User: A leucine on one of the target's strands pairs its backbone with an antibody's CDR-H3 loop. The target is an Sm domain-containing protein from the Asgard group.

Target: MPIKALEQQLNDIVSIKLKDQRIFRGRLTRCDMYMNLTLVDAEELEEENTKAKYGQVLIRGNNILWIQIPE

Starting Fv: VH: QVQLVESGGGVVQPGRSLRLSCAASGFTFSDYGMHWVRQAPGKGLEWVAVMFFDGGNKDYVDSVKGRFTISRDNSKNTLYLQMNRLRAEDTAVYYCAREELNDIGVPDVETSDGLGVWGQGTTVTVSS VL: DIQMTQSPSSLSASVGDRVTITCRASQGIYNDLGWYQQKPGKAPKRLIYAASSLASGVPSRFSGSGSGTEFTLTISSVQPEDFVTYYCLQYLNTPFTFGGGTKVEIK

Backbone model:
Amino acid sequence: MPIKALEQQLNDIVSIKLKDQRIFRGRLTRCDMYMNLTLVDAEELEEENTKAKYGQVLIRGNNILWIQIPE
Amino acid sequence: QVQLVESGGGVVQPGRSLRLSCAASGFTFSDYGMHWVRQAPGKGLEWVAVMFFDGGNKDYVDSVKGRFTISRDNSKNTLYLQMNRLRAEDTAVYYCAREELNDIGVPDVETSDGLGVWGQGTTVTVSS
Amino acid sequence: DIQMTQSPSSLSASVGDRVTITCRASQGIYNDLGWYQQKPGKAPKRLIYAASSLASGVPSRFSGSGSGTEFTLTISSVQPEDFVTYYCLQYLNTPFTFGGGTKVEIK
Repeated sequence: MPIKALEQQLNDIVSIKLKDQRIFRGRLTRCDMYMNLTLVDAEELEEENTKAKYGQVLIRGNNILWIQIPE
Repeated sequence: QVQLVESGGGVVQPGRSLRLSCAASGFTFSDYGMHWVRQAPGKGLEWVAVMFFDGGNKDYVDSVKGRFTISRDNSKNTLYLQMNRLRAEDTAVYYCAREELNDIGVPDVETSDGLGVWGQGTTVTVSS
Repeated sequence: DIQMTQSPSSLSASVGDRVTITCRASQGIYNDLGWYQQKPGKAPKRLIYAASSLASGVPSRFSGSGSGTEFTLTISSVQPEDFVTYYCLQYLNTPFTFGGGTKVEIK
């Protein structure tokens, strides 16, 4: 995903799938040109259920498989 | 030994500029977010700015936006704070601090444990 | 921005007393709350992180509790070196914000 499209989602809820198939959902507060992300109010999801909650997570861009943007 | 050492403080007139440096050692500098925190004489602590490890992510307290610029040079293990158009209310001890990261058991996913490593500070005085 | 309201601004205690300091956040911050000690002329020192986790090398008389919006630092038996100033810090979101501080004074 181009960095410009992701910057338009700052302060929106996004879902992030990692290469190991884990999913994080939270409000995107930072992103950089290497796709390093900060999510606040973050949840780790397993299937459709919340496995864990975090106030803030940093996700390094090279571990990201895809980013889902809300419609 | 993990260590942060600030330098570059001094006495300057209002409207002038000053650049602070924070030399880091004993850890992989490029892996950490770095912060500036200040304390005016006889006052409490005030967070000033953060520099994320790569990609130019920065944020500032509103009172310094447009005047202060945080930056880092990973090849020199050094964090900087460029302070322009200084005001009397910028008078403070300026601390450099490292954000502590906690591995949550997911590769390349971490959470913050606040500001755990601090320098001893450098004093900036802005007066006529 | 998240405001941190710390109380009291000062208190008096005798050696051996139990001391309690509180911080309230203007919105929920989960457990992204730290407690810091600052001696005169020195940099702050982290005592507690994640609301209740004791930082390395910090005496066990210090403890933290709370989550969401209300947090407490407790010193179970105040020692002579503890008569200094304490701050809470929320680190959920930038700008990070400190409480106003609590000066613990000897009675």

How should I read this interface?

Advisor: That leucine is L58. Numbering runs sequentially along each chain; antibody residues carry VH or VL, and the rest are the target's. Every structure and binding outcome here is predicted, not measured. Each round is compared with the parent sequence, the best so far.

User: Determine whether predicted binding rises after VH F52Q.

Advisor: No, it stays flat. The CDR-H2 phenylalanine only grazes R30, and glutamine grazes R30 and L58. The mutation is dropped.

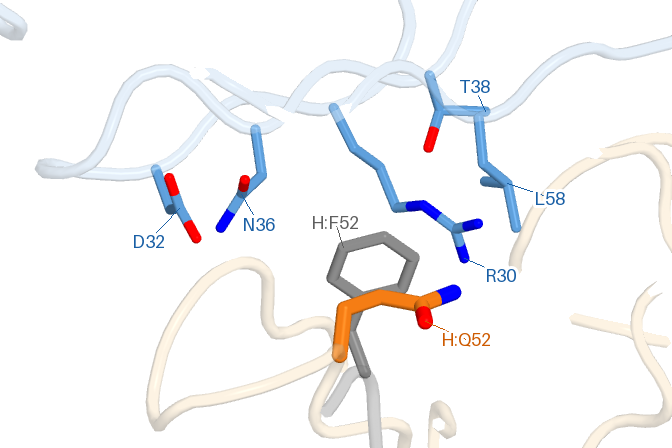
VH F52Q near R30 and L58, with the old side chain gray, the new one orange and target residues blue. Each close-up shows one of several predicted models, with close polar atoms joined by dashes; the text follows the consensus of the predictions, so the two can differ.

User: If you tried VH G55F, what would you anticipate?

Advisor: Essentially no predicted change. This CDR-H2 glycine skims D32, M33 and Y34. Phenylalanine rests against Y34, but VH D54 nears the like-charged D32, perhaps cancelling the benefit. Glycine stays.

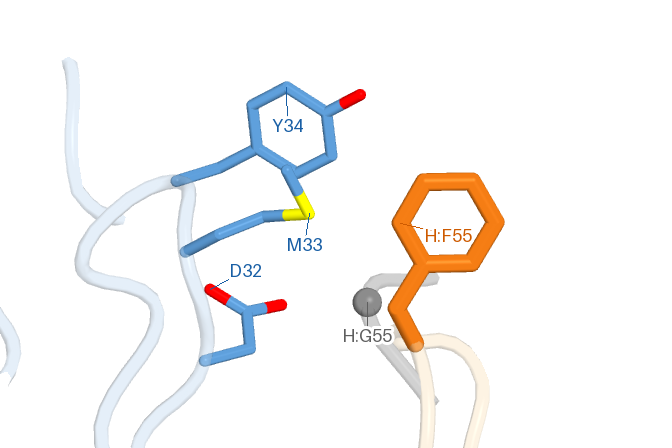
VH G55F beside D32, M33 and Y34.

User: Does VL L92F weaken or strengthen the grip?

Advisor: Neither, the modelled grip is essentially unchanged. Leucine in CDR-L3 lies against G55, and phenylalanine also reaches V40, but that does not earn it a place.

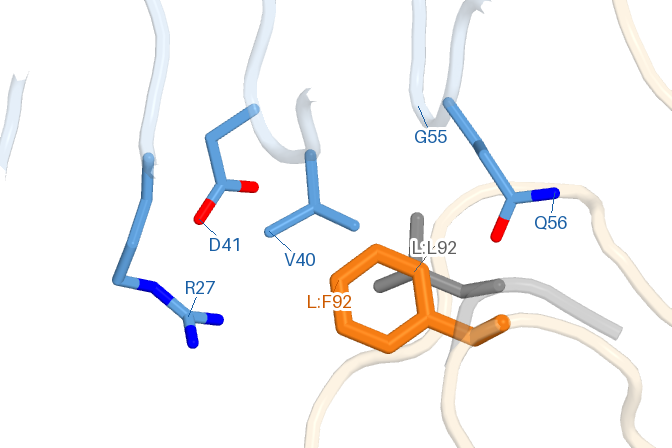
VL L92F near V40 and G55.

User: Does binding rise after VH V109Y?

Advisor: No, it is predicted to fall. The CDR-H3 valine nestles among F24, V57 and I59. With tyrosine, the complex has no reliable placement; the ring is probably too bulky for this hydrophobic patch. Valine stays.

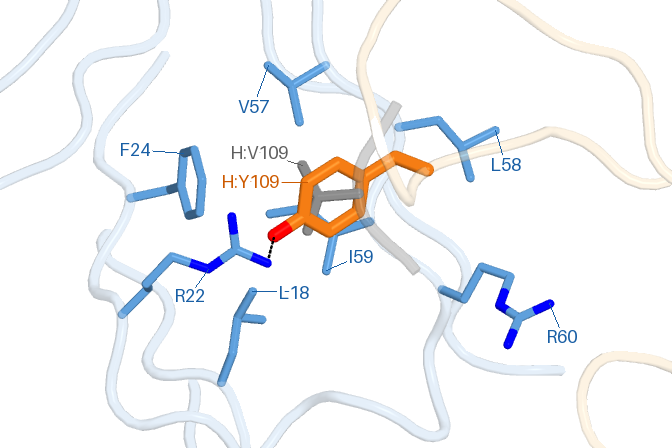
VH V109Y among F24, V57 and I59.

User: What would you expect from VH E99K?

Advisor: A predicted decline, so it is rejected. This CDR-H3 glutamate has no consistent target contact, yet reversing its charge leaves the binding arrangement uncertain. The contacts do not explain why.

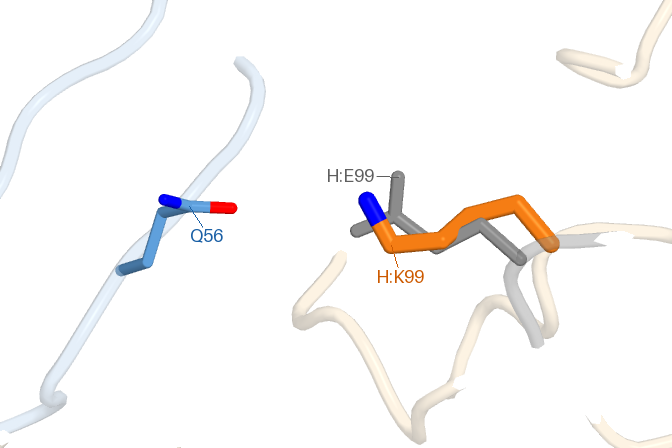
VH E99K with Q56.

User: Does VH F53M loosen or tighten the hold?

Advisor: Neither, by prediction. The CDR-H2 ring presses on L58 and R60, while methionine keeps only L58. VH L101 also meets L58, and VH D54 approaches D32 despite their like charges. The parent sequence stands.

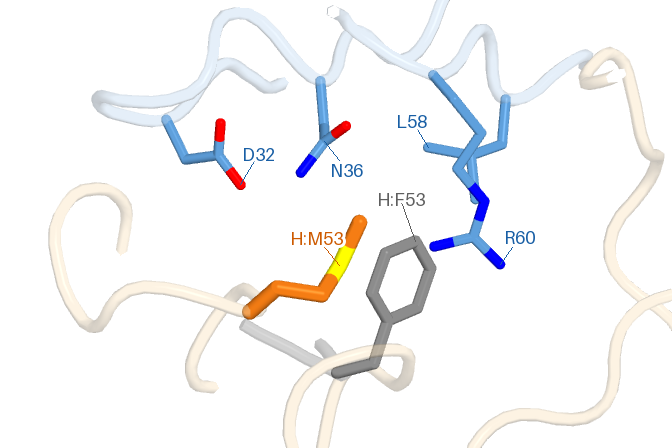
VH F53M near L58 and R60.

User: Determine whether binding rises after VL L92M.

Advisor: Yes, predicted binding rises, giving a new parent sequence. Methionine keeps G55 and adds V40, while VL Y30 settles against Y54. Phenylalanine also reaches V40 without benefit, so methionine's flexibility or that neighbouring contact may be the difference.

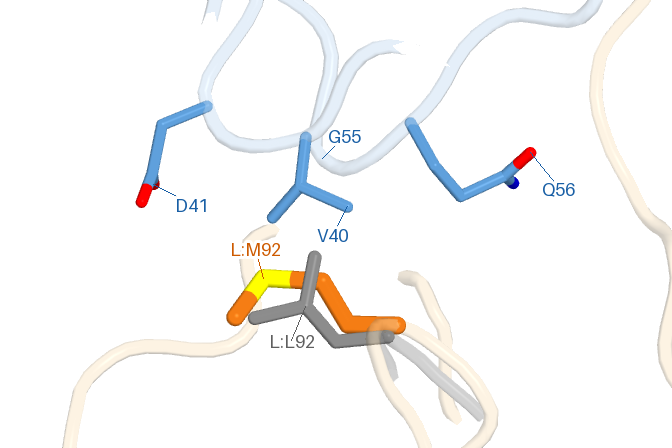
VL L92M near V40 and G55.

User: If you tried VH F52Q on this parent sequence, what would you anticipate?

Advisor: A predicted improvement, and it is kept. The position trades contact with R30 for L58. VH N57 now hydrogen-bonds to R30 and touches D32, and VH D31 makes a backbone hydrogen bond to R60, though VH F53 leaves L58 and VL M92 leaves V40. Glutamine may make room for VH N57; given its earlier flat result, the effect seems to depend on context.

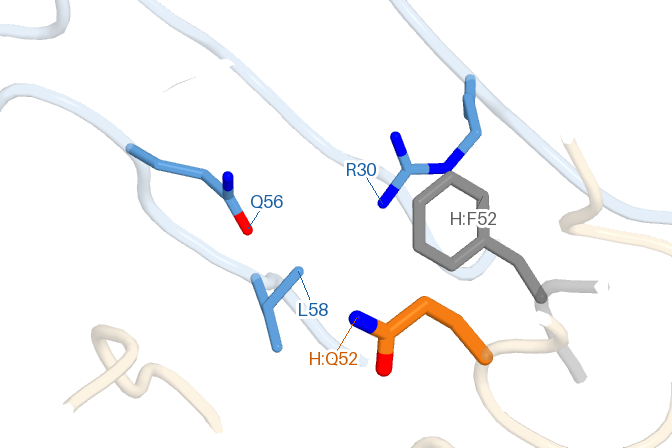
VH F52Q with R30, Q56 and L58.

User: Does VL Y30K weaken or strengthen the grip?

Advisor: It greatly weakens the predicted grip and is discarded. The CDR-L1 tyrosine hydrogen-bonds to D41 and lies against D41, Y54 and G55. Lysine forms a salt bridge with D41 and keeps Y54 but loses G55. Charge pairing apparently cannot replace the broad ring.

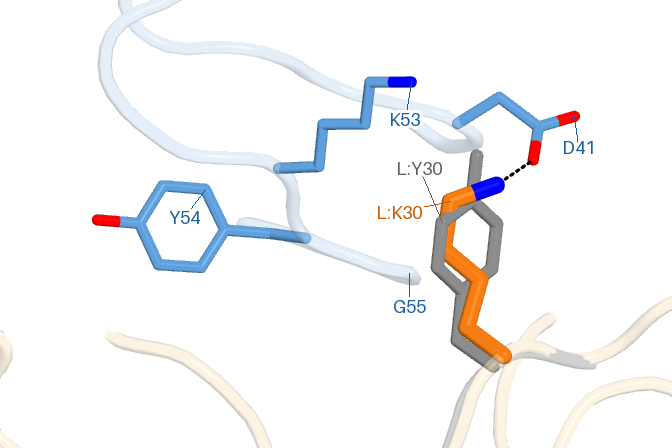
VL Y30K near D41, Y54 and G55.

User: Does binding rise after VH I104Y + VH V109I + VL D32E?

Advisor: No, the prediction falls, and none is kept. In CDR-H3, VH I104 covers F24 and Y54, whereas tyrosine finds no stable contact. VH I109 touches F24 and Y54 but gives up valine's V57 and I59. In CDR-L1, VL E32 turns glancing contacts into packing on G55 and a hydrogen bond to the Q56 backbone. Disturbed hydrophobic packing is a plausible cause, but no single mutation can be blamed.

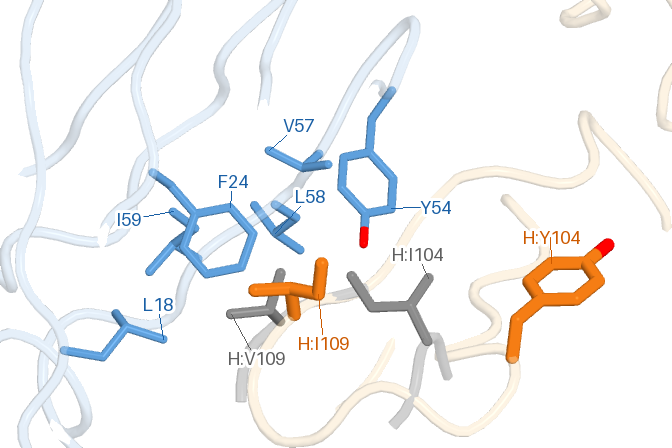
VH V109I + VH I104Y around F24, Y54, V57 and I59.

User: What would you expect from VH E110Y?

Advisor: An improvement in computed binding, which carries forward. Both residues pair backbone to backbone with L58. The glutamate's starting salt bridge with R60 is already absent in this parent sequence, and tyrosine packs against R60, although VH D31 loses its bond there. An aromatic face probably suits arginine's flat, charged tip.

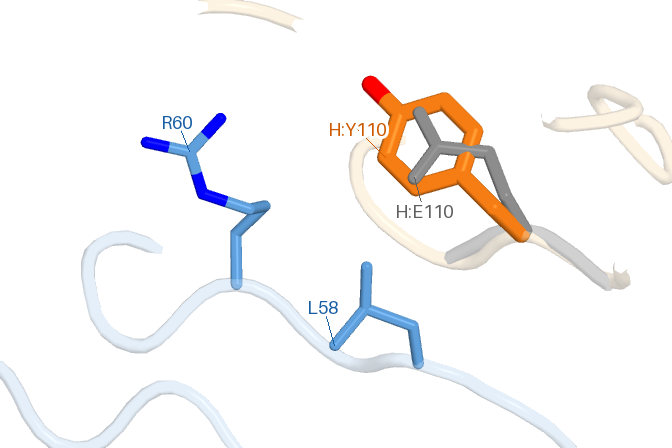
VH E110Y beside L58 and R60.

User: Does VH N57S + VH L101A + VL M92T loosen or tighten the hold?

Advisor: It loosens the modelled hold sharply, so the set is dropped. VH N57 hydrogen-bonds to R30, T38 and the N36 backbone and touches D32; serine retains only R30. VH A101 loses leucine's contact with L58, while VL T92 preserves methionine's contacts with G55 and Q56. The shortened VH side chains are the likelier causes, though neither is tested alone.

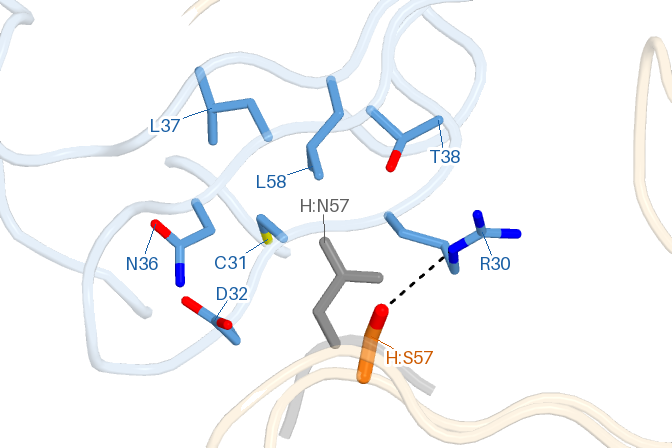
VH N57S near R30, D32, N36 and T38.

User: Determine whether binding rises after VL Y30S.

Advisor: No, it falls steeply in the prediction. Serine loses D41 and Y54 and only brushes G55. VH N57 also loses its bonds to R30 and T38, despite new salt bridges from VH D31 and VH D54 to R60. As with lysine, the missing ring seems costly. Tyrosine stays.

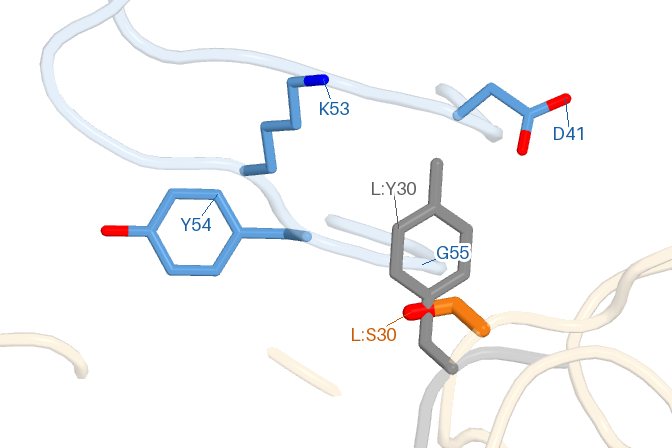
VL Y30S near D41, Y54 and G55.

User: If you tried VH P107N + VL Y91L + VL M92Y, what would you anticipate?

Advisor: A predicted improvement, and the set joins the parent sequence. VH N107 makes a backbone hydrogen bond to N63, which proline only skims here. VL L91 grazes Q56, as tyrosine does. VL Y92 keeps G55 and swaps a backbone bond with Q56 for packing on V40 and a hydrogen bond to D41. Meanwhile, VH V106 leaves R22 and F24, and VH D108 forms a salt bridge with R22 while nearing the like-charged D20. The new polar bonds may help, but credit cannot be divided.

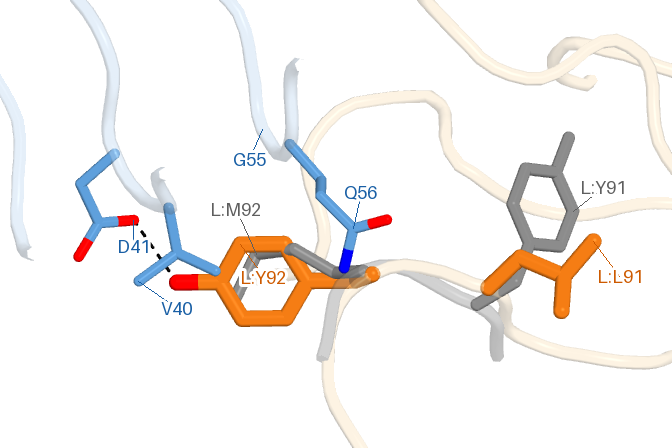
VL M92Y + VL Y91L near V40, D41, G55 and Q56.

User: Does VH F53E weaken or strengthen the grip?

Advisor: It weakens the predicted grip and is rejected. Phenylalanine spans N36, L58 and R60. Glutamate forms a salt bridge with R60 but abandons the others, and VH N57 loses contact with D32. Since methionine is tolerated earlier, this spot seems to prefer a nonpolar side chain.

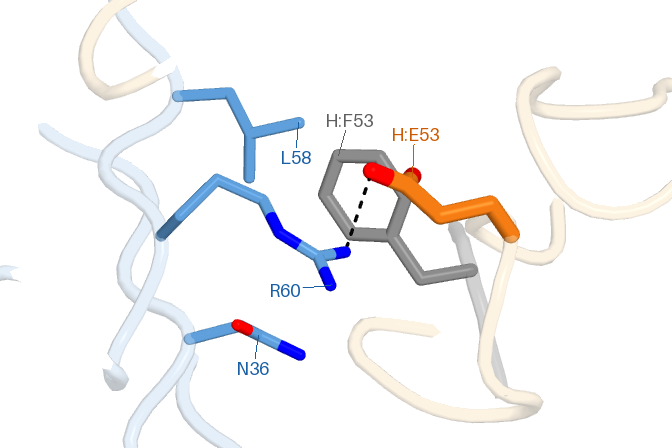
VH F53E near N36, L58 and R60.

User: Which design is best overall, and what does this target want?

Advisor: The best carries VH F52Q + VH P107N + VH E110Y + VL Y91L + VL L92Y. Its predicted binding is far better than the start's, with a confidently modelled interface.

Final Fv: VH: QVQLVESGGGVVQPGRSLRLSCAASGFTFSDYGMHWVRQAPGKGLEWVAVMQFDGGNKDYVDSVKGRFTISRDNSKNTLYLQMNRLRAEDTAVYYCAREELNDIGVNDVYTSDGLGVWGQGTTVTVSS VL: DIQMTQSPSSLSASVGDRVTITCRASQGIYNDLGWYQQKPGKAPKRLIYAASSLASGVPSRFSGSGSGTEFTLTISSVQPEDFVTYYCLQLYNTPFTFGGGTKVEIK

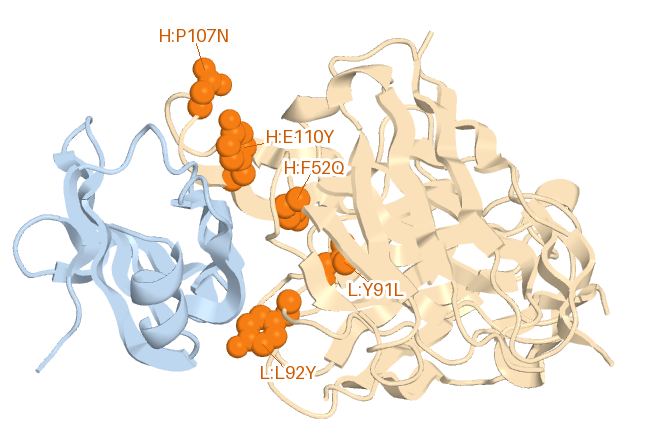
The final complex, with the target pale blue, the binder pale orange and side chains that differ from the start as orange spheres.

The predictions favor a CDR-H3 that pairs its backbone with L58 and R60, with compact VH V109 against F24, V57 and I59, and aliphatic VH I104 over F24 and Y54. Around L58 and R60, they favor aromatic VH Y110, nonpolar VH F53 and, in this context, VH Q52. VH N57 supplies an amide for R30, T38 and N36. VL Y30 and VL Y92 offer rings to G55 and hydrogen bonds to D41.

They argue against trading the VL Y30 or VH F53 rings for salt bridges, shrinking VL Y30, enlarging VH V109, reversing the charge of VH E99, or shortening several contacting side chains together.